# Reading a minibinder interface on a bacterial nucleotidyltransferase

The target, a bacterial nucleotidyltransferase: MNRRDVLSEIRNLKLPAGEYIVVGGAALAARGIRDTDDIDIVVTQSLFAELERAGWALKIRPNGKPGLHRGRVEAYLDVNCGDFERSTPWLLAHAELVDEIPVIDLETLARFKAGYGREKDVQDLRLIAKHLLMKDAAGEGAA

The starting binder, 72 residues long: QNSERLDELLKLFDEAFDRLEEIRKKGGSPIVAKYLEEFFDEVKAFVRGKMSIEEFMDFLRSLLEELRKNNQ

The site lies on a largely helical stretch of the target, from E107 to A137. It mixes nonpolar residues, such as A110, L125, A129 and L133, with charged ones, such as E107, E119, R126 and K130. The binder meets it with helices 1 and 2 and a single residue of helix 3.

All structures and outcomes here are computational predictions, not laboratory measurements. Each mutant is built on and compared with the reference, the best design up to that point.

## The face of helix 1

E21L is predicted to leave binding about the same. The binder's E21 sits close to the like charge of the target's E119, and leucine replaces that pairing with packing on V122 and Q123. Nearby, the binder's R24 loses its salt bridge to E119 but gains a hydrogen bond to the G117 backbone. Gains and losses may cancel, and the change is not kept.

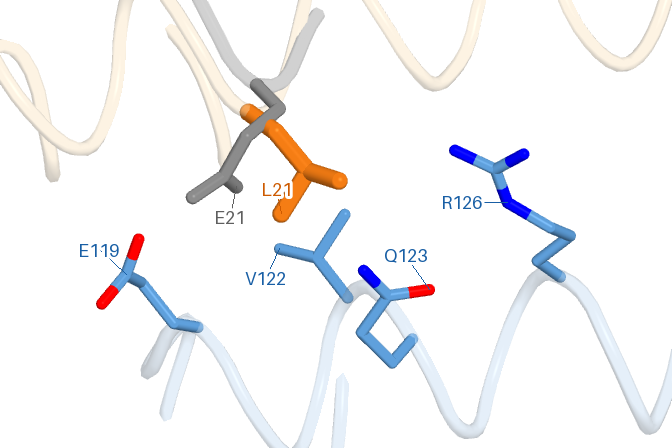
E21L near the target's E119, V122, Q123 and R126, with the old side chain gray, the new one orange and target residues blue. In every panel, a dashed line is a polar contact in that particular model; the text goes by what most predictions agree on, which may be fewer bonds.

L6F is predicted to improve binding. Leucine, near the start of helix 1, reaches only the target's A137, whereas phenylalanine packs on L133 and M134 as well. The broad ring probably covers more of this nonpolar patch. This mutant becomes the reference.

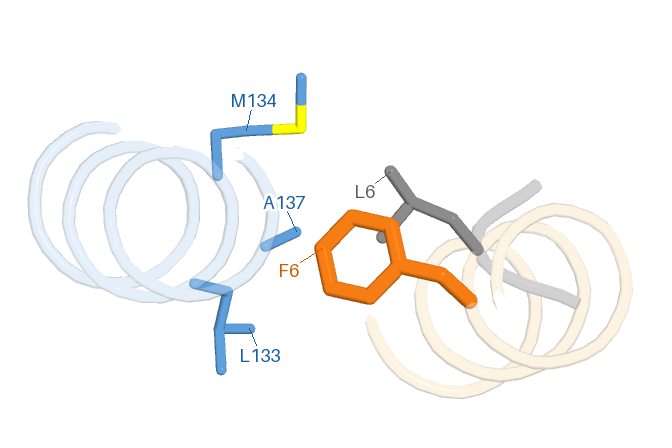
L6F with the target's L133, M134 and A137.

For L10K, the predicted effect is strongly negative. The binder's L10 only grazes the target's K130 and M134, yet with lysine there is no reliable model of the complex. A positive charge beside K130 may be repelled, or the leucine may support the binder's own fold. The reference keeps L10.

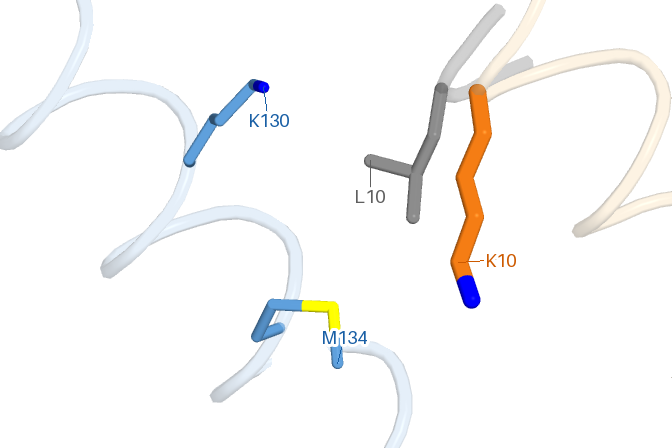
L10K beside the target's K130 and M134.

F17M has an essentially neutral predicted effect. In the reference, the binder's F17 packs on the target's V122, L125 and R126, while methionine retains only R126. A flexible, nonpolar chain seems an adequate substitute despite the lost contacts, but it brings no advantage and is set aside.

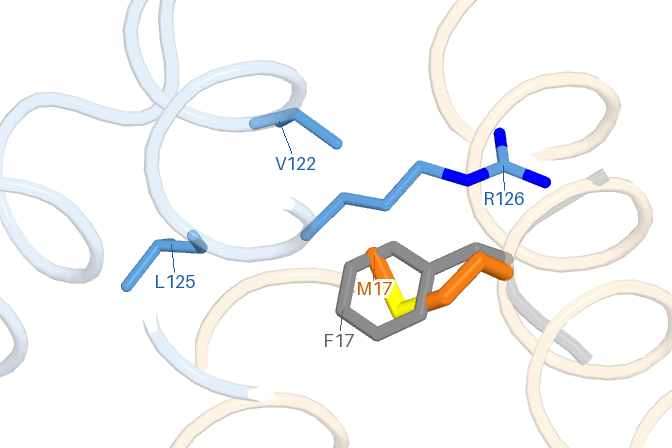
F17M with the target's V122, L125 and R126.

F13R is predicted to impair binding severely. The binder's F13 lies against the target's R126, A129, K130 and L133, and the arginine mutant has no dependable bound arrangement. The long hydrocarbon stems of arginine and lysine make good packing surfaces for a ring. The change probably forfeits that packing while putting a positive charge between two others, and F13 stays.

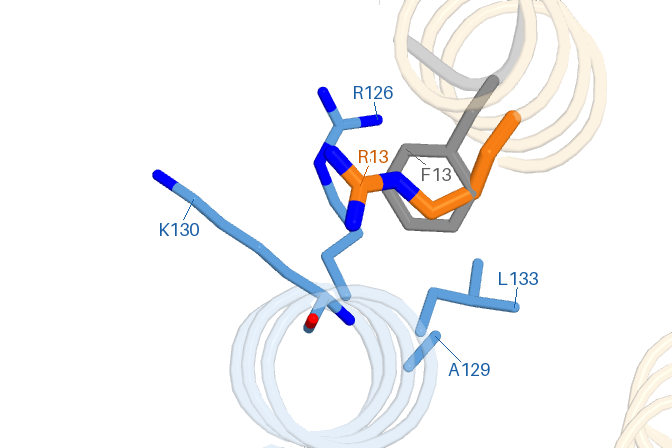
F13R among the target's R126, A129, K130 and L133.

With F17L, the predicted effect is strongly negative. The ring's contacts with the target's V122, L125 and R126 give way to an uncertain placement of the whole binder. Since methionine is tolerated, nonpolar character alone appears insufficient: the shorter, forked leucine may fit the space poorly.

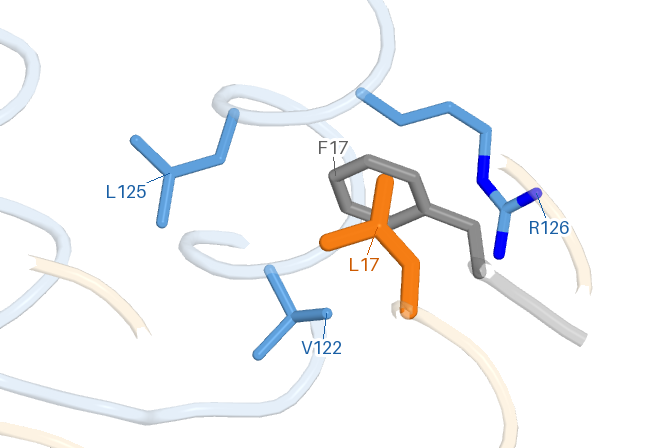
F17L against the target's V122, L125 and R126.

F17Y is predicted to impair binding greatly. Tyrosine adds just a hydroxyl to the ring, yet no convincing complex emerges. That group may be crowded, or left without a hydrogen-bond partner, near the target's V122 and L125. Neither this change nor F17L is carried forward.

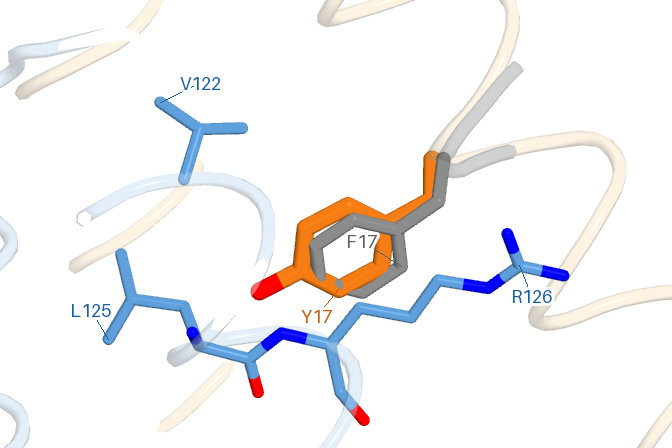
F17Y near the target's V122, L125 and R126.

The predicted effect of D14H is negative. The binder's D14 forms salt bridges with the target's R126 and K130, whereas histidine makes only a hydrogen bond to R126. A mostly uncharged side chain is probably a poorer match for this basic pair, and a new bridge from the binder's D41 to R111 does not compensate. Aspartate is retained.

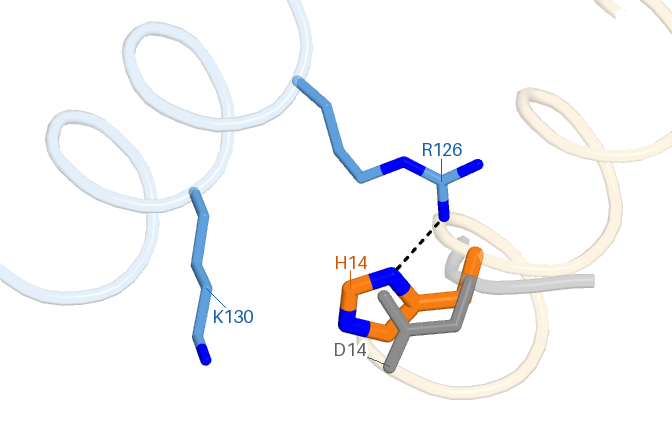
D14H facing the target's R126 and K130.

## The target's loops and helix 2

R24Q/A33K is predicted to improve binding substantially. Near the end of helix 1, R24 packs on the target's E119 and forms a salt bridge with it. Glutamine gives up the bridge, packs on E119 and V122, and hydrogen-bonds to the backbone of G117 in a loop. On helix 2, A33 hardly reaches the target's A114, but lysine extends to a salt bridge with D83, a hydrogen bond to the G115 backbone and packing on G117.

The binder's E21 also trades its proximity to E119 for a salt bridge with R126, and D14 adds a backbone hydrogen bond with R126. Exposed backbone around glycines plausibly suits long hydrogen-bond donors, although neither change can be credited alone. Both enter the reference.

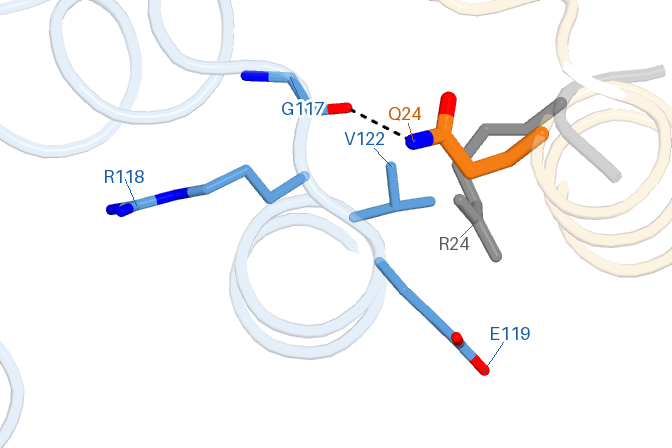
R24Q, one change of the pair, with the target's G117, R118, E119 and V122.

L36V makes little difference to predicted binding. Leucine and valine at this helix 2 position both pack on the target's L125, so the smaller side chain seems sufficient in this setting. The binder's D41 gains a salt bridge to R111 without an overall benefit, and L36 remains.

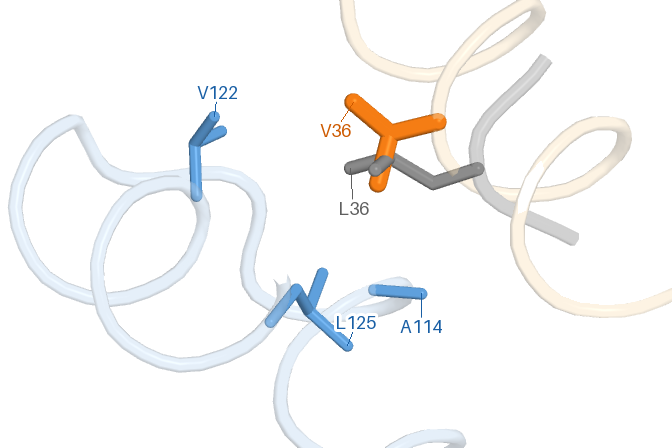
L36V with the target's A114, V122 and L125.

For E37Q, the predicted effect is neutral. Glutamate and glutamine both merely brush the target's A114. With no charged partner in contact, this binder position appears to have little use for its charge. The reference is unchanged.

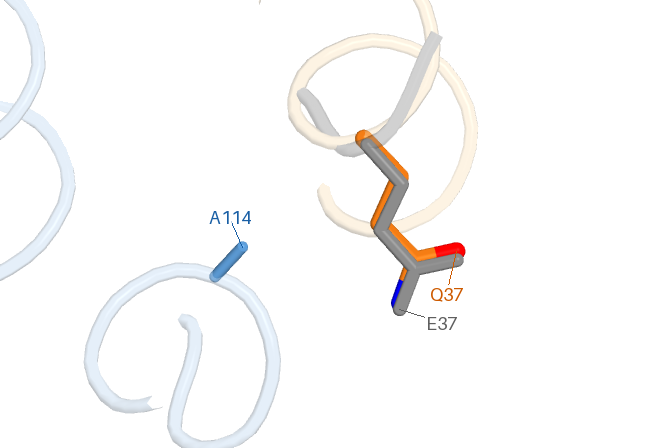
E37Q beside the target's A114.

R48F leaves predicted binding much as it is. The binder's R48 forms a salt bridge with the target's E107, while phenylalanine finds no lasting contact. The bridge may be dispensable because water competes for exposed charges and the binder's K44 already pairs with E107. The change is not adopted.

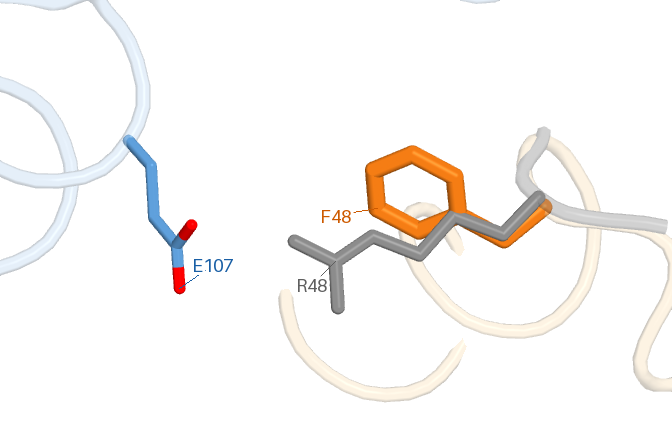
R48F near the target's E107.

## Helix 1 opposite V122 and R126

F17I/K25H is predicted to impair binding sharply. Isoleucine keeps the contact with the target's R126 but loses V122 and L125, while histidine, like K25 before it, scarcely meets E119. Elsewhere the binder gains some packing, but loses the D14 backbone hydrogen bond with R126 and the contacts of Q24 with V122 and F56 with L133.

A poor fit of branched isoleucine would agree with the leucine result. Methionine loses the same contacts at position 17 without penalty, however, and K25H may share the responsibility. Both changes are discarded.

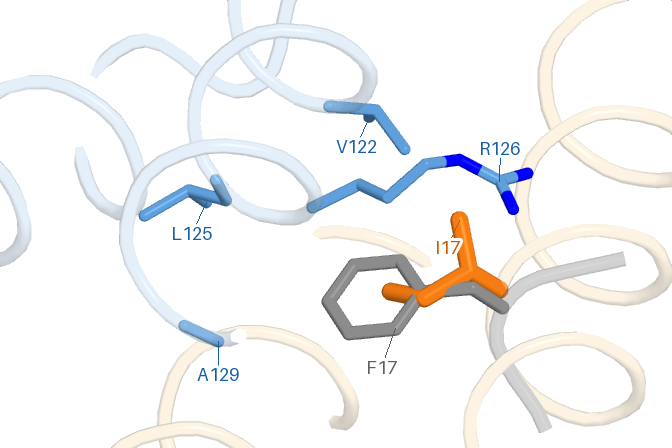
F17I, one change of the pair, with the target's V122, L125, R126 and A129.

F17Q has a strongly negative predicted effect. The ring's packing on the target's V122, L125 and R126 is removed, and the binder no longer docks in a trustworthy way. Glutamine resembles methionine in length but ends in a polar amide, which suggests that this spot demands nonpolar character as well as a suitable shape. F17 is kept.

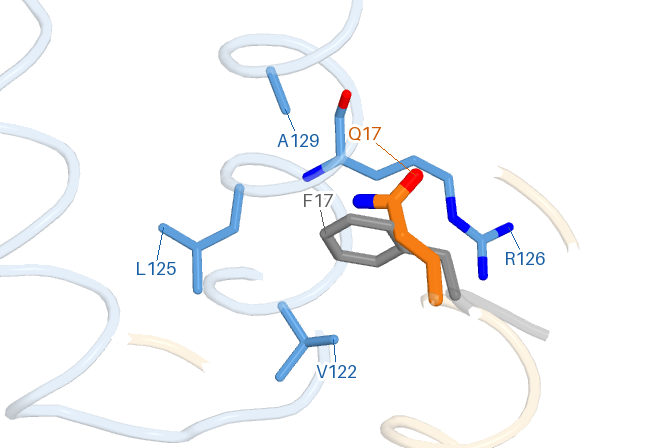
F17Q near the target's V122, L125, R126 and A129.

## Helix 2 and the edges of the site

V47A is predicted to impair binding. Valine, late in helix 2, packs on the target's D136, which alanine can hardly reach. The binder's D14 also loses its backbone hydrogen bond with R126. Removing two methyl groups probably loosens the fit at this edge, so valine stays.

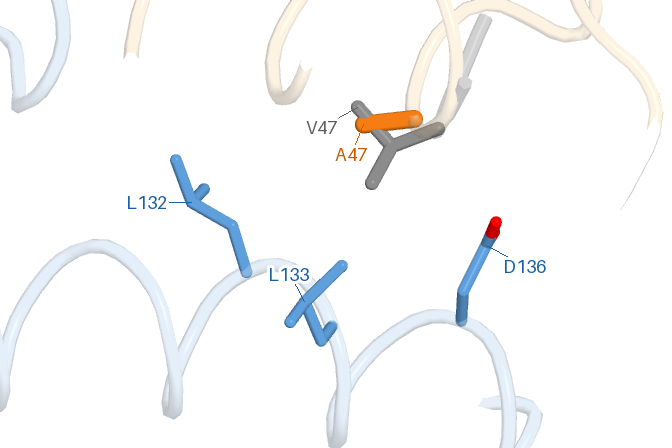
V47A with the target's L132, L133 and D136.

For F40I, the predicted effect is strongly positive. The binder's F40 packs on the target's A110, L125, I128 and A129, and isoleucine keeps A110 and L125 while exchanging the other two for R111. The binder's D41 gains a salt bridge to R111 and Q24 packs on R118, while R48 loses its bridge to E107.

The D41 bridge also appears in mutants that bring no gain, so it is unlikely to be the whole explanation. The smaller side chain may let helix 2 settle more comfortably against the target. This mutant becomes the reference.

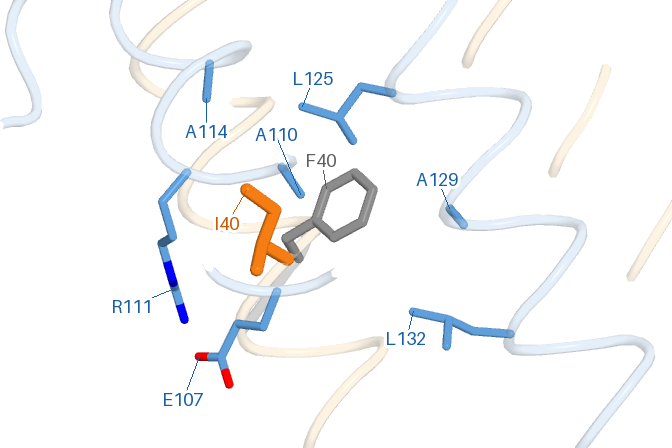
F40I among the target's E107, A110, R111, A114, L125, A129 and L132.

L36I is predicted to impair binding. In the current reference, the binder's L36 packs on the target's A114, V122 and L125, and isoleucine retains only A114. The binder's Q24, K25 and K33 lose packing on R118, E119 and G115, respectively, although K33 gains some on D83.

Valine, which also branches next to the backbone, is tolerated in the earlier F40 background. Shape at position 36 may matter more once leucine has these wider contacts, but the two comparisons cannot establish that. L36 is retained.

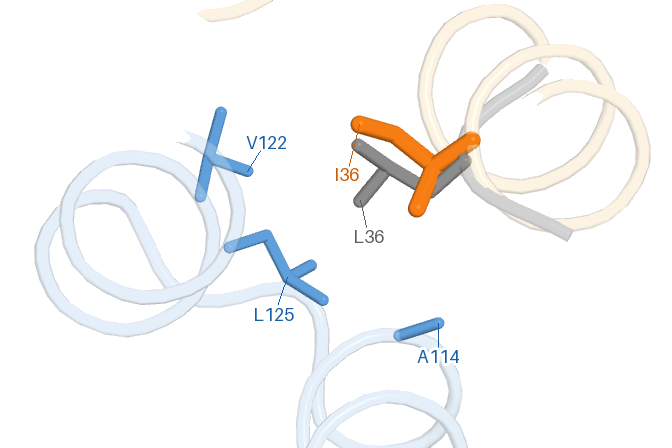
L36I against the target's A114, V122 and L125.

E21L/V47I has no appreciable predicted effect. Leucine exchanges the E21 salt bridge with the target's R126 for packing on V122 and Q123. Isoleucine keeps the contact with D136 but loses the one V47 now makes with L132. The binder's Q24 and L36 also lose V122, and V43 loses L132. Packing seems to be redistributed with no net gain, and neither change is kept.

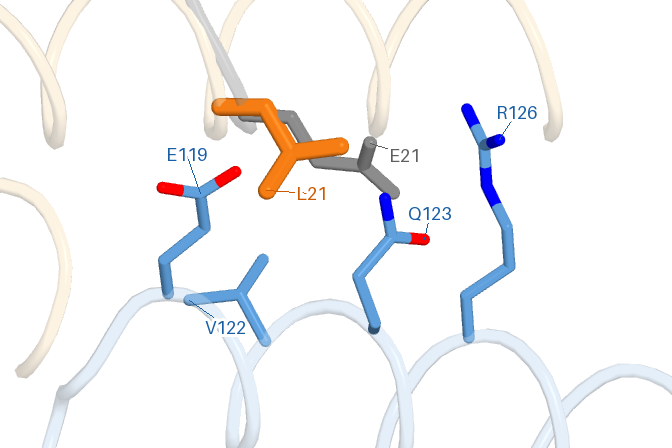
E21L, one change of the pair, with the target's E119, V122, Q123 and R126.

## The assembled interface

The best design overall is L6F/R24Q/A33K/F40I. It is predicted to bind far better than the starting binder, and its interface is modelled with confidence.

Its sequence: QNSERFDELLKLFDEAFDRLEEIQKKGGSPIVKKYLEEFIDEVKAFVRGKMSIEEFMDFLRSLLEELRKNNQ

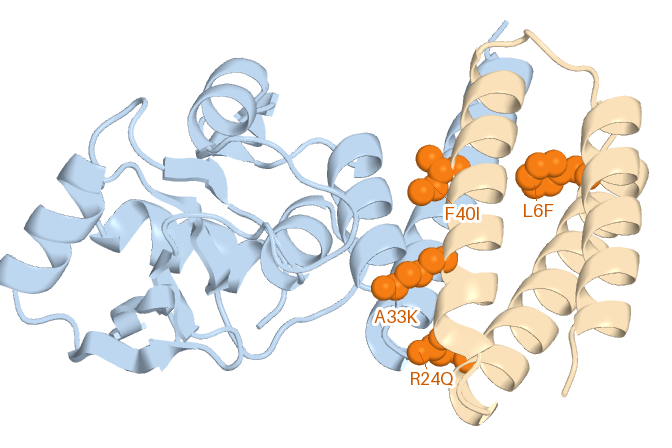
The final complex, with the target pale blue, the binder pale orange and side chains that differ from the start as orange spheres.

The predictions favor a nonpolar strip along binder helix 1: F6 on the target's L133, M134 and A137, L10 on M134, F13 between R126 and L133, and F17 on V122, L125 and R126. Position 17 is especially selective, with methionine the only tolerated replacement tested. Beside this strip, the binder's D14, D18 and E21 pair with the target's R126, and D14 also with K130. Aspartate is preferred to histidine at 14, whereas the charge at 21 appears optional.

At the target's loops, the predictions favor the binder's Q24 and K33 together, providing hydrogen bonds to the G117 and G115 backbones and a salt bridge to D83. Along helix 2 they favor moderate aliphatic side chains: leucine at 36, isoleucine over phenylalanine at 40, and valine over alanine at 47. The charges at binder positions 37 and 48 seem to matter little.

The changes to avoid, according to these predictions, are lysine at 10, arginine at 13, leucine, tyrosine or glutamine at 17, the F17I/K25H pair, and isoleucine at 36 alongside I40.